User: My target is a heavy-metal-associated domain-containing protein from Micrococcales, possibly just one domain of it.

Target: MATTNFLVSGMHCGGCANTVRQRVEQVPGVRGLTVDPSTGMLAVDGDEDLDGAAVLAAVEQAGYEAVRA

Starting antibody Fv: VH: QVQLVQSGSELKKPGASVKVSCKASEYTLDNAMINWVKQAPGQGFEWMGWIHFEAGDLTYAQGFTGRFVFSLDTSVSTAYLQISSLKAEDTATYYCANVRNGALSYWGQGTTVTVSS VL: DVVMTQTPPSLPVNPGEPASISCRSSQSLEQSDYEIKLHWYLQKPGQSPQLLIYKVSNRFSGVPDRFSGSGSGTDFTLKISWVEAEDVGVYFCSQRRDMRWTFGGGTKLEIK

Structure prediction before any mutation:
Amino acid sequence: MATTNFLVSGMHCGGCANTVRQRVEQVPGVRGLTVDPSTGMLAVDGDEDLDGAAVLAAVEQAGYEAVRA
Amino acid sequence: QVQLVQSGSELKKPGASVKVSCKASEYTLDNAMINWVKQAPGQGFEWMGWIHFEAGDLTYAQGFTGRFVFSLDTSVSTAYLQISSLKAEDTATYYCANVRNGALSYWGQGTTVTVSS
Amino acid sequence: DVVMTQTPPSLPVNPGEPASISCRSSQSLEQSDYEIKLHWYLQKPGQSPQLLIYKVSNRFSGVPDRFSGSGSGTDFTLKISWVEAEDVGVYFCSQRRDMRWTFGGGTKLEIK
């Protein structure tokens, strides 16, 4: 179990955070997450084999841009 | 196939308003975000901003924060661009576009707005 | 703002000859270590733009393999290994950074 942090661009509101959360929580290996739209921080708790590239792809499918922090 | 269908071209006088529609097929949107892009006659492209169907959020590019309004009608999967107080410099073709693979992969056919006295 | 500078502005070519179009950004597009969001489009006469190459070098579906993209940092190139009559139009590069898009000024490719 490890926490991986991402910085998400483009979020302005709770609706944005909900959209990002909904996409990222479907990624295999994600166990929990915190999304803060005011800072852009996405903290993902997941299995050790969690694919960080899959998290980035999920954020992009939500319409936003992310990088590992 | 396709994806984004825009309303027809319009001829307007200075000072009038125009509302361009962009109907999206639900089956073709990857991320539910619509970008608006302006192409003045014989020119390249200016990004105007985006609006997000799911989140209801939007952003305007600098230079498009005044007379330009994006809106949605999610019941018919349609995005709108409204331009008020039309000026001659607003004469352009306006495109809506959707992102896939990080690129503007799907474009509407364009709506030409002509503003003339 | 990231400024995209495209050269040449006009490119007359004979059919069957190679073509090369350059796109340069005012700052490096490599801020993200995952993929550079530099893309190429073709706008044929009277049509909306169509995507050719995304993320520097990936051909979009249906794009012939005579189109290729390359580059890094601030310098990017679209190559056509041999030009055909159907390739006529205006080519644009674009980038996305911080959820904002900017475009090159375009390169008009004409058959000589």

Where is the site?

Model: It spans the His12 loop, the helices bearing Arg23 and Glu60, and the stretch from Gly63 to Arg68. Numbering is sequential along each chain; antibody residues are marked VH or VL, and unmarked ones are the target's. Every structure and effect here is predicted, with no binding measurements involved.

User: VH His52 hydrogen-bonds to Ala62's backbone, VH Asp57 to His12, and VL Asp98's backbone to Glu65. Would you expect VH H52F and D57P with VL D98A to loosen the hold?

Model: Yes, it is predicted to loosen, with no reliable pose. Neither new VH side chain can make those bonds, a plausible cause.

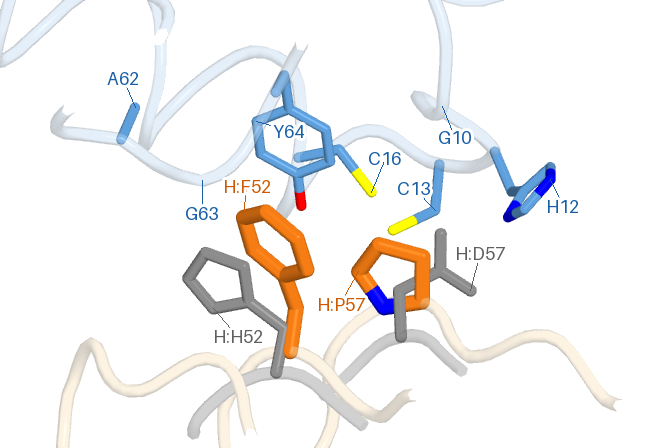
VH H52F and D57P overlaid on the earlier pose near His12 and Ala62, with old side chains gray, new ones orange and target residues blue. In every panel, a dashed line is a polar contact in that particular model; some don't hold up in repeat predictions, and the text doesn't count them.

User: VH Glu54 forms a salt bridge with Arg23, while VH Asp30 grazes Gln61 and VL Arg97 grazes Glu65. Are VH D30S and E54I with VL R97Y an improvement or a regression?

Model: A predicted regression. VH Ile54 rests against Thr19, probably a poor exchange for a charge pair. The other replacements remain peripheral.

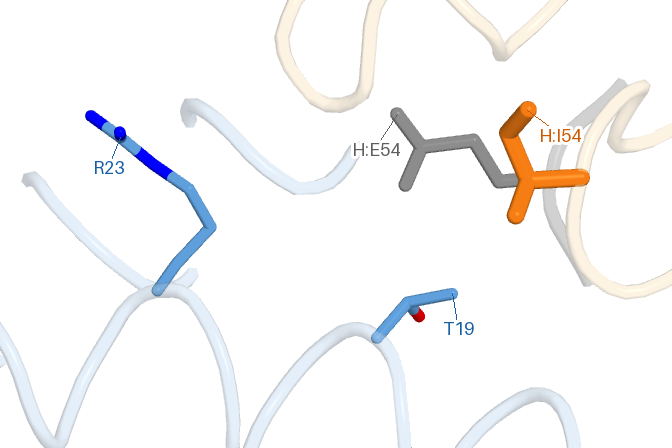
VH E54I beside Thr19 and Arg23.

User: Next are VH H52T, L58Y and G102E with VL K37R. VH His52 meets Ala62 and Tyr64, VH Leu58 skims His12, VH Gly102 skims Glu60, and VL Lys37 pairs with Glu60. Upgrade or downgrade?

Model: A large predicted downgrade, without a dependable pose. An acid introduced near Glu60 might be repelled, but no mutation is isolated.

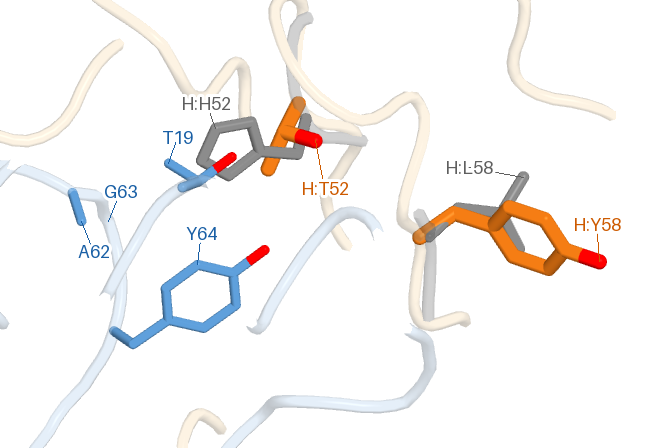
VH H52T and L58Y overlaid on the earlier pose near Ala62 and Tyr64.

User: VH Ala55 touches Cys16, VL Lys37 pairs with Glu60, and VL Asp98's backbone bonds to Glu65. Is VH A55V with VL K37R and D98Q tighter or looser?

Model: Tighter, as modelled, making this the best design so far. VH Val55 covers Gly15 as well as Cys16. VL Arg37 leaves Glu60 to lie along Glu65 and bond to Ala66's backbone, while VL Gln98 keeps the backbone bond. Further bonds form to the Glu60 and Arg68 backbones. A fuller fit may explain the shared gain.

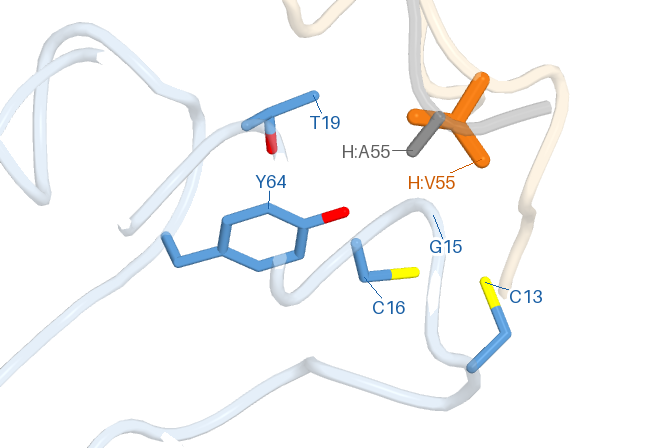
VH A55V near Gly15 and Cys16.

User: In that design, VH Asn31 bonds to Glu60's backbone, VL Gln31 touches Val67, and VL Arg96 forms salt bridges with Glu60 and Glu65. Does VH N31D with VL Q31E and R96P improve or worsen binding?

Model: It worsens predicted binding sharply, leaving the pose uncertain. Adding acids while removing a positive charge probably suits this acidic patch badly.

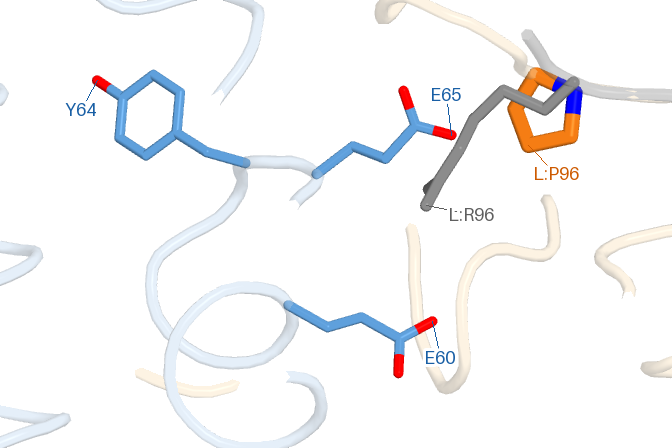
VL R96P with Glu60 and Glu65.

User: Assume VH M33T with VL Q31Y and R96S. VH Met33 lies against Gly63 and Tyr64, VL Gln31 against Val67, and VL Arg96 bridges Glu60 and Glu65. Is binding predicted to drop?

Model: Yes, steeply. VH Thr33 keeps only Gly63, VL Tyr31 still meets Val67, and VL Ser96 hardly reaches Glu65. VL Arg37 and VL Lys55 take up the glutamates, apparently without compensating.

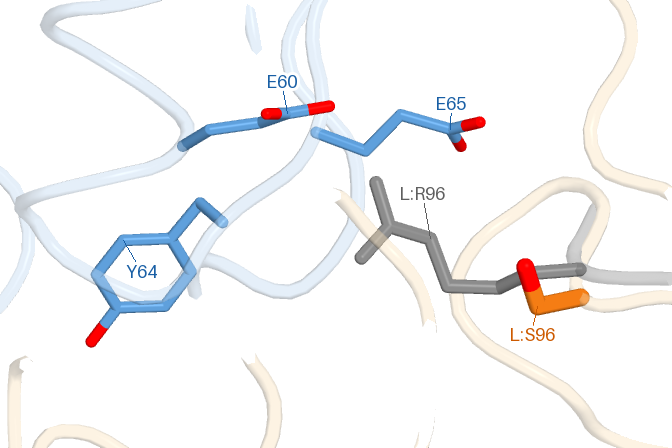
VL R96S near Glu60 and Glu65.

User: Would you expect VL R96I alone, replacing that same bridging arginine, to loosen the hold?

Model: Yes, it loosens in the prediction. Isoleucine only brushes Glu65, and new contacts elsewhere with Val67 and Gly10 do not make up for it. This lone mutation suggests that the salt bridges matter.

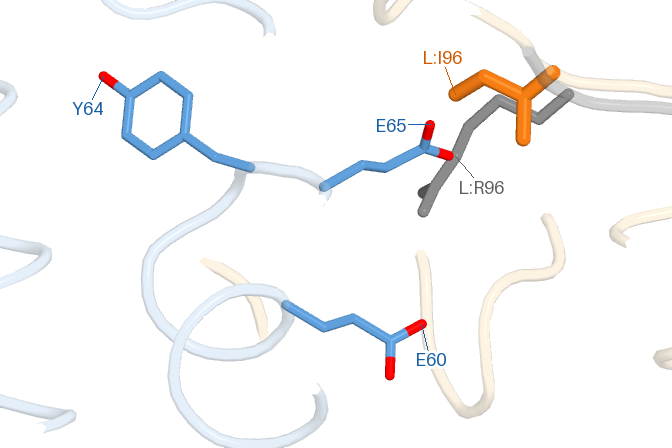
VL R96I near Glu60 and Glu65.

User: VH Ala32 grazes Gln61 through Gly63, VH Val99 grazes Glu60, and VL Arg37 engages Glu65 and Ala66. Do VH A32S and V99N with VL R37Y improve on the best design so far, or regress?

Model: They are computed to regress. VH Ser32 has no lasting contact and VH Asn99 stays marginal. VL Tyr37 still touches Glu65 but lacks the Ala66 bond and positive charge, which may contribute.

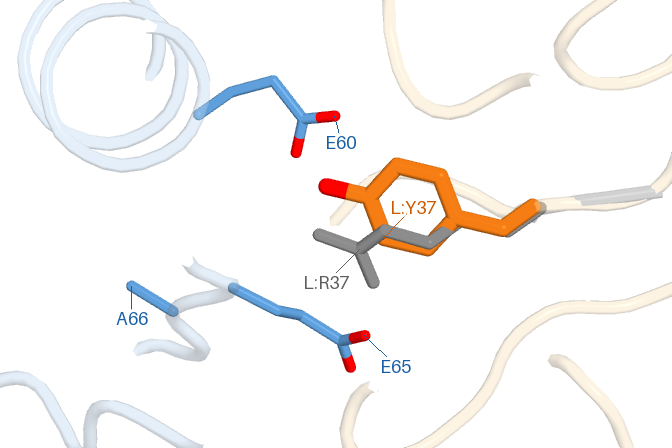
VL R37Y beside Glu65 and Ala66.

User: VH Asp57 bonds to His12, VL Ser32 to Arg68's backbone, and VL Arg37 to Ala66's. Is VH D57I with VL S32I and R37F an upgrade or a downgrade?

Model: A severe predicted downgrade, with no trustworthy pose. These hydrophobic side chains cannot supply the hydrogen bonds, likely leaving polar target groups unpartnered.

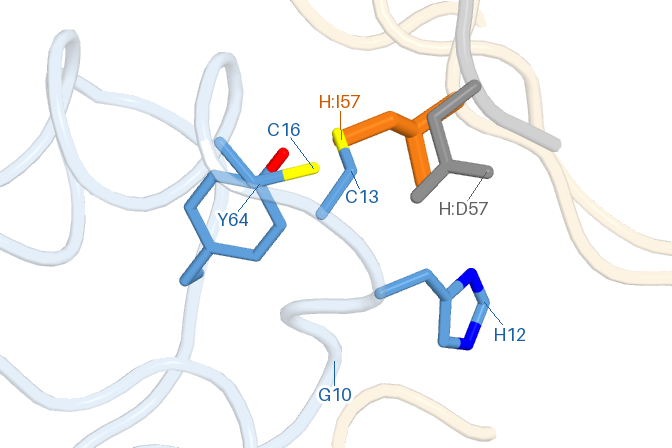
VH D57I overlaid on the earlier pose near His12 and Cys16.

User: Consider VH M33S, E54A and T59H with VL Q31I. VH Met33 covers Gly63 and Tyr64, VH Glu54 pairs with Arg23, VH Thr59 skims His12, and VL Gln31 touches Val67. Tighter or looser?

Model: Much looser, as predicted, and the placement is unresolved. Losing the Arg23 salt bridge is again a suspect, though the other mutations could contribute.

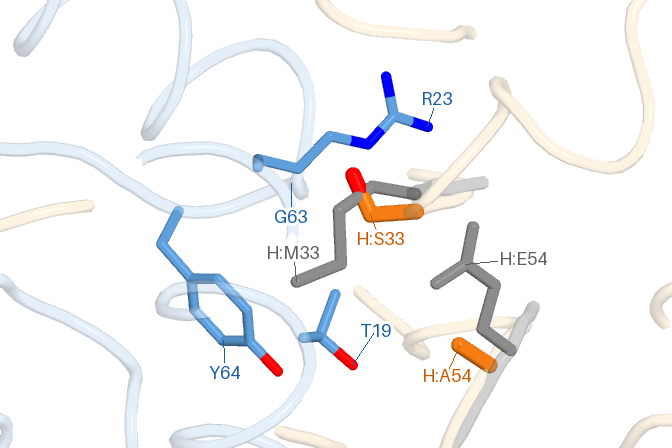
VH M33S and E54A with Arg23, Gly63 and Tyr64.

User: VH Asn31 bonds to Glu60's backbone, VH Asp57 to His12, and VL Arg96 bridges the glutamates. Do VH N31Q and D57S with VL R96K improve or worsen binding?

Model: They greatly worsen modelled binding. VH Gln31 and VH Ser57 lose those bonds, and VH Trp50 leaves His12. VL Lys96 touches Glu65 without a salt bridge, so reach and geometry may matter alongside charge.

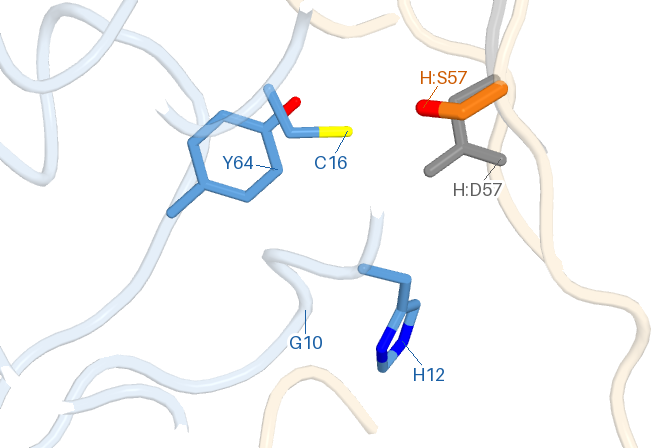
VH D57S near His12, Cys16 and Tyr64.

User: Assume VH N31E with VL S32K and Y34R. VH Asn31 and VL Ser32 bond to the Glu60 and Arg68 backbones, respectively; VL Tyr34 has no stable contact here. Is binding predicted to drop?

Model: Yes, heavily. VL Arg34 pairs with Glu60, bonds to Ala66 and touches Leu56 and Val67. However, VL Lys32 loses its backbone bond and VH Glu31 puts negative charge against Glu60, probably outweighing those gains.

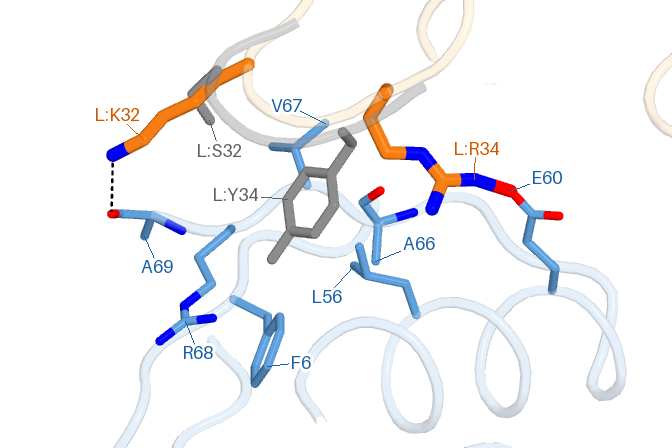
VL Y34R and S32K near Leu56, Glu60 and Arg68.

User: VH His52 bonds to Ala62's backbone and leans on Tyr64. Would you expect VH H52Y alone to loosen the hold?

Model: Yes, the predicted hold is far weaker, with no convincing pose. The larger ring probably does not fit, consistent with the earlier phenylalanine design.

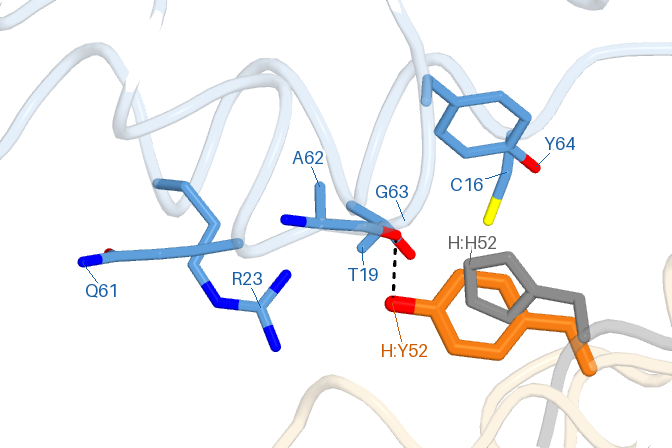
VH H52Y overlaid on the earlier pose near Ala62 and Tyr64.

User: Take VH A32P, H52N and R100N with VL Q98E. VH Ala32 grazes Gln61 through Gly63, VH His52 meets Ala62 and Tyr64, VH Arg100 makes no stable contact, and VL Gln98's backbone bonds to Glu65. Improvement or regression?

Model: A predicted improvement, so this becomes the best design so far. VH Pro32 settles against Ala62 and Gly63, and VH Asn52 bonds to Tyr64. VH Asn100 stays clear, VL Glu98 keeps the backbone bond, and VL Arg37 gains a salt bridge with Glu65. Snugger packing may help, but no mutation can claim the credit.

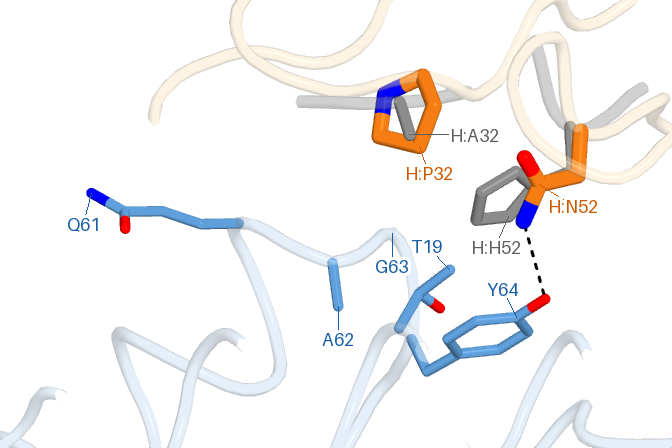
VH H52N and A32P beside Ala62, Gly63 and Tyr64.

User: VH Met33 still lies against Gly63 and Tyr64. On this background, is VH M33T alone an upgrade or a downgrade?

Model: A predicted upgrade, and it is kept. Threonine touches only Gly63, but VH Asn52 switches its bond to Ala62's backbone, VH Glu54 adds one to Thr19, and VH Val55 shifts from Gly15 to Cys13. The shorter side chain may let its neighbors settle. Its earlier poor showing came on another background, alongside the loss of VL Arg96.

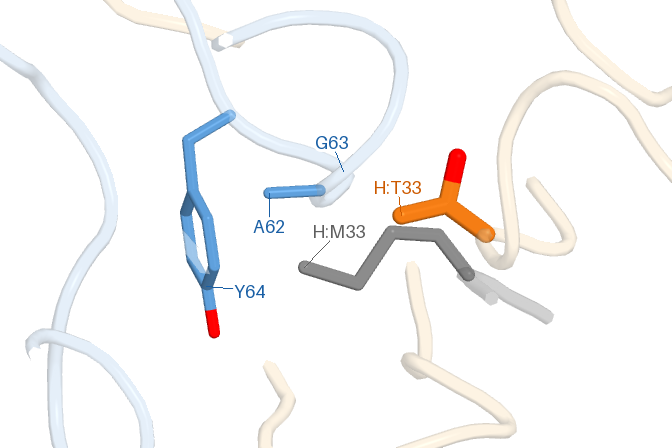
VH M33T near Ala62, Gly63 and Tyr64.

User: Which design is best overall?

Model: That one, with a confidently modelled interface and far better predicted binding than the start. It carries VH A32P, M33T, H52N, A55V and R100N, plus VL K37R and D98E.

Final design: VH: QVQLVQSGSELKKPGASVKVSCKASEYTLDNPTINWVKQAPGQGFEWMGWINFEVGDLTYAQGFTGRFVFSLDTSVSTAYLQISSLKAEDTATYYCANVNNGALSYWGQGTTVTVSS VL: DVVMTQTPPSLPVNPGEPASISCRSSQSLEQSDYEIRLHWYLQKPGQSPQLLIYKVSNRFSGVPDRFSGSGSGTDFTLKISWVEAEDVGVYFCSQRREMRWTFGGGTKLEIK

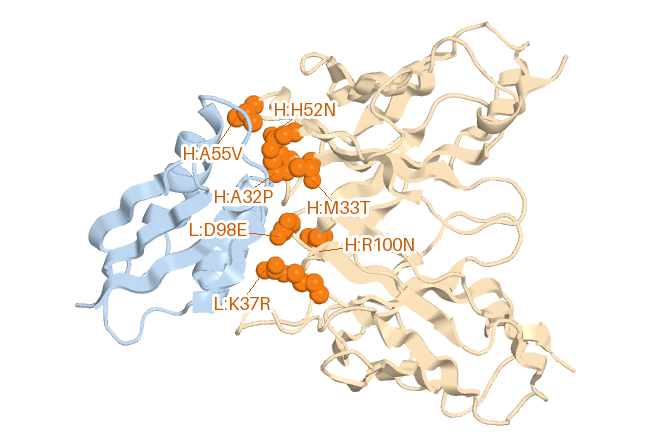
The final complex, with the target pale blue, the binder pale orange and side chains differing from the start as orange spheres.

User: What does this target want from a binder?

Model: The predictions favor arginines at VL 96 and 37 facing the Glu60 and Glu65 patch, and acids at VH 54 for Arg23 and VH 57 for His12. Asparagines at VH 31 and 52 suit the Glu60 and Ala62 backbones. Compact residues at VH 32 and 33 fit over Gly63, and valine at VH 55 fits by Cys13 and Thr19. VH Trp50, VL Tyr34 and VL Met99 add packing, while VL 98 bonds through its backbone, leaving its side chain freer.

They disfavor larger rings at VH 52, acids at VH 31, and replacing VL Arg96 or VH Asp57. Only VH M33T, VH H52Y and VL R96I appear alone, so the other preferences are less certain.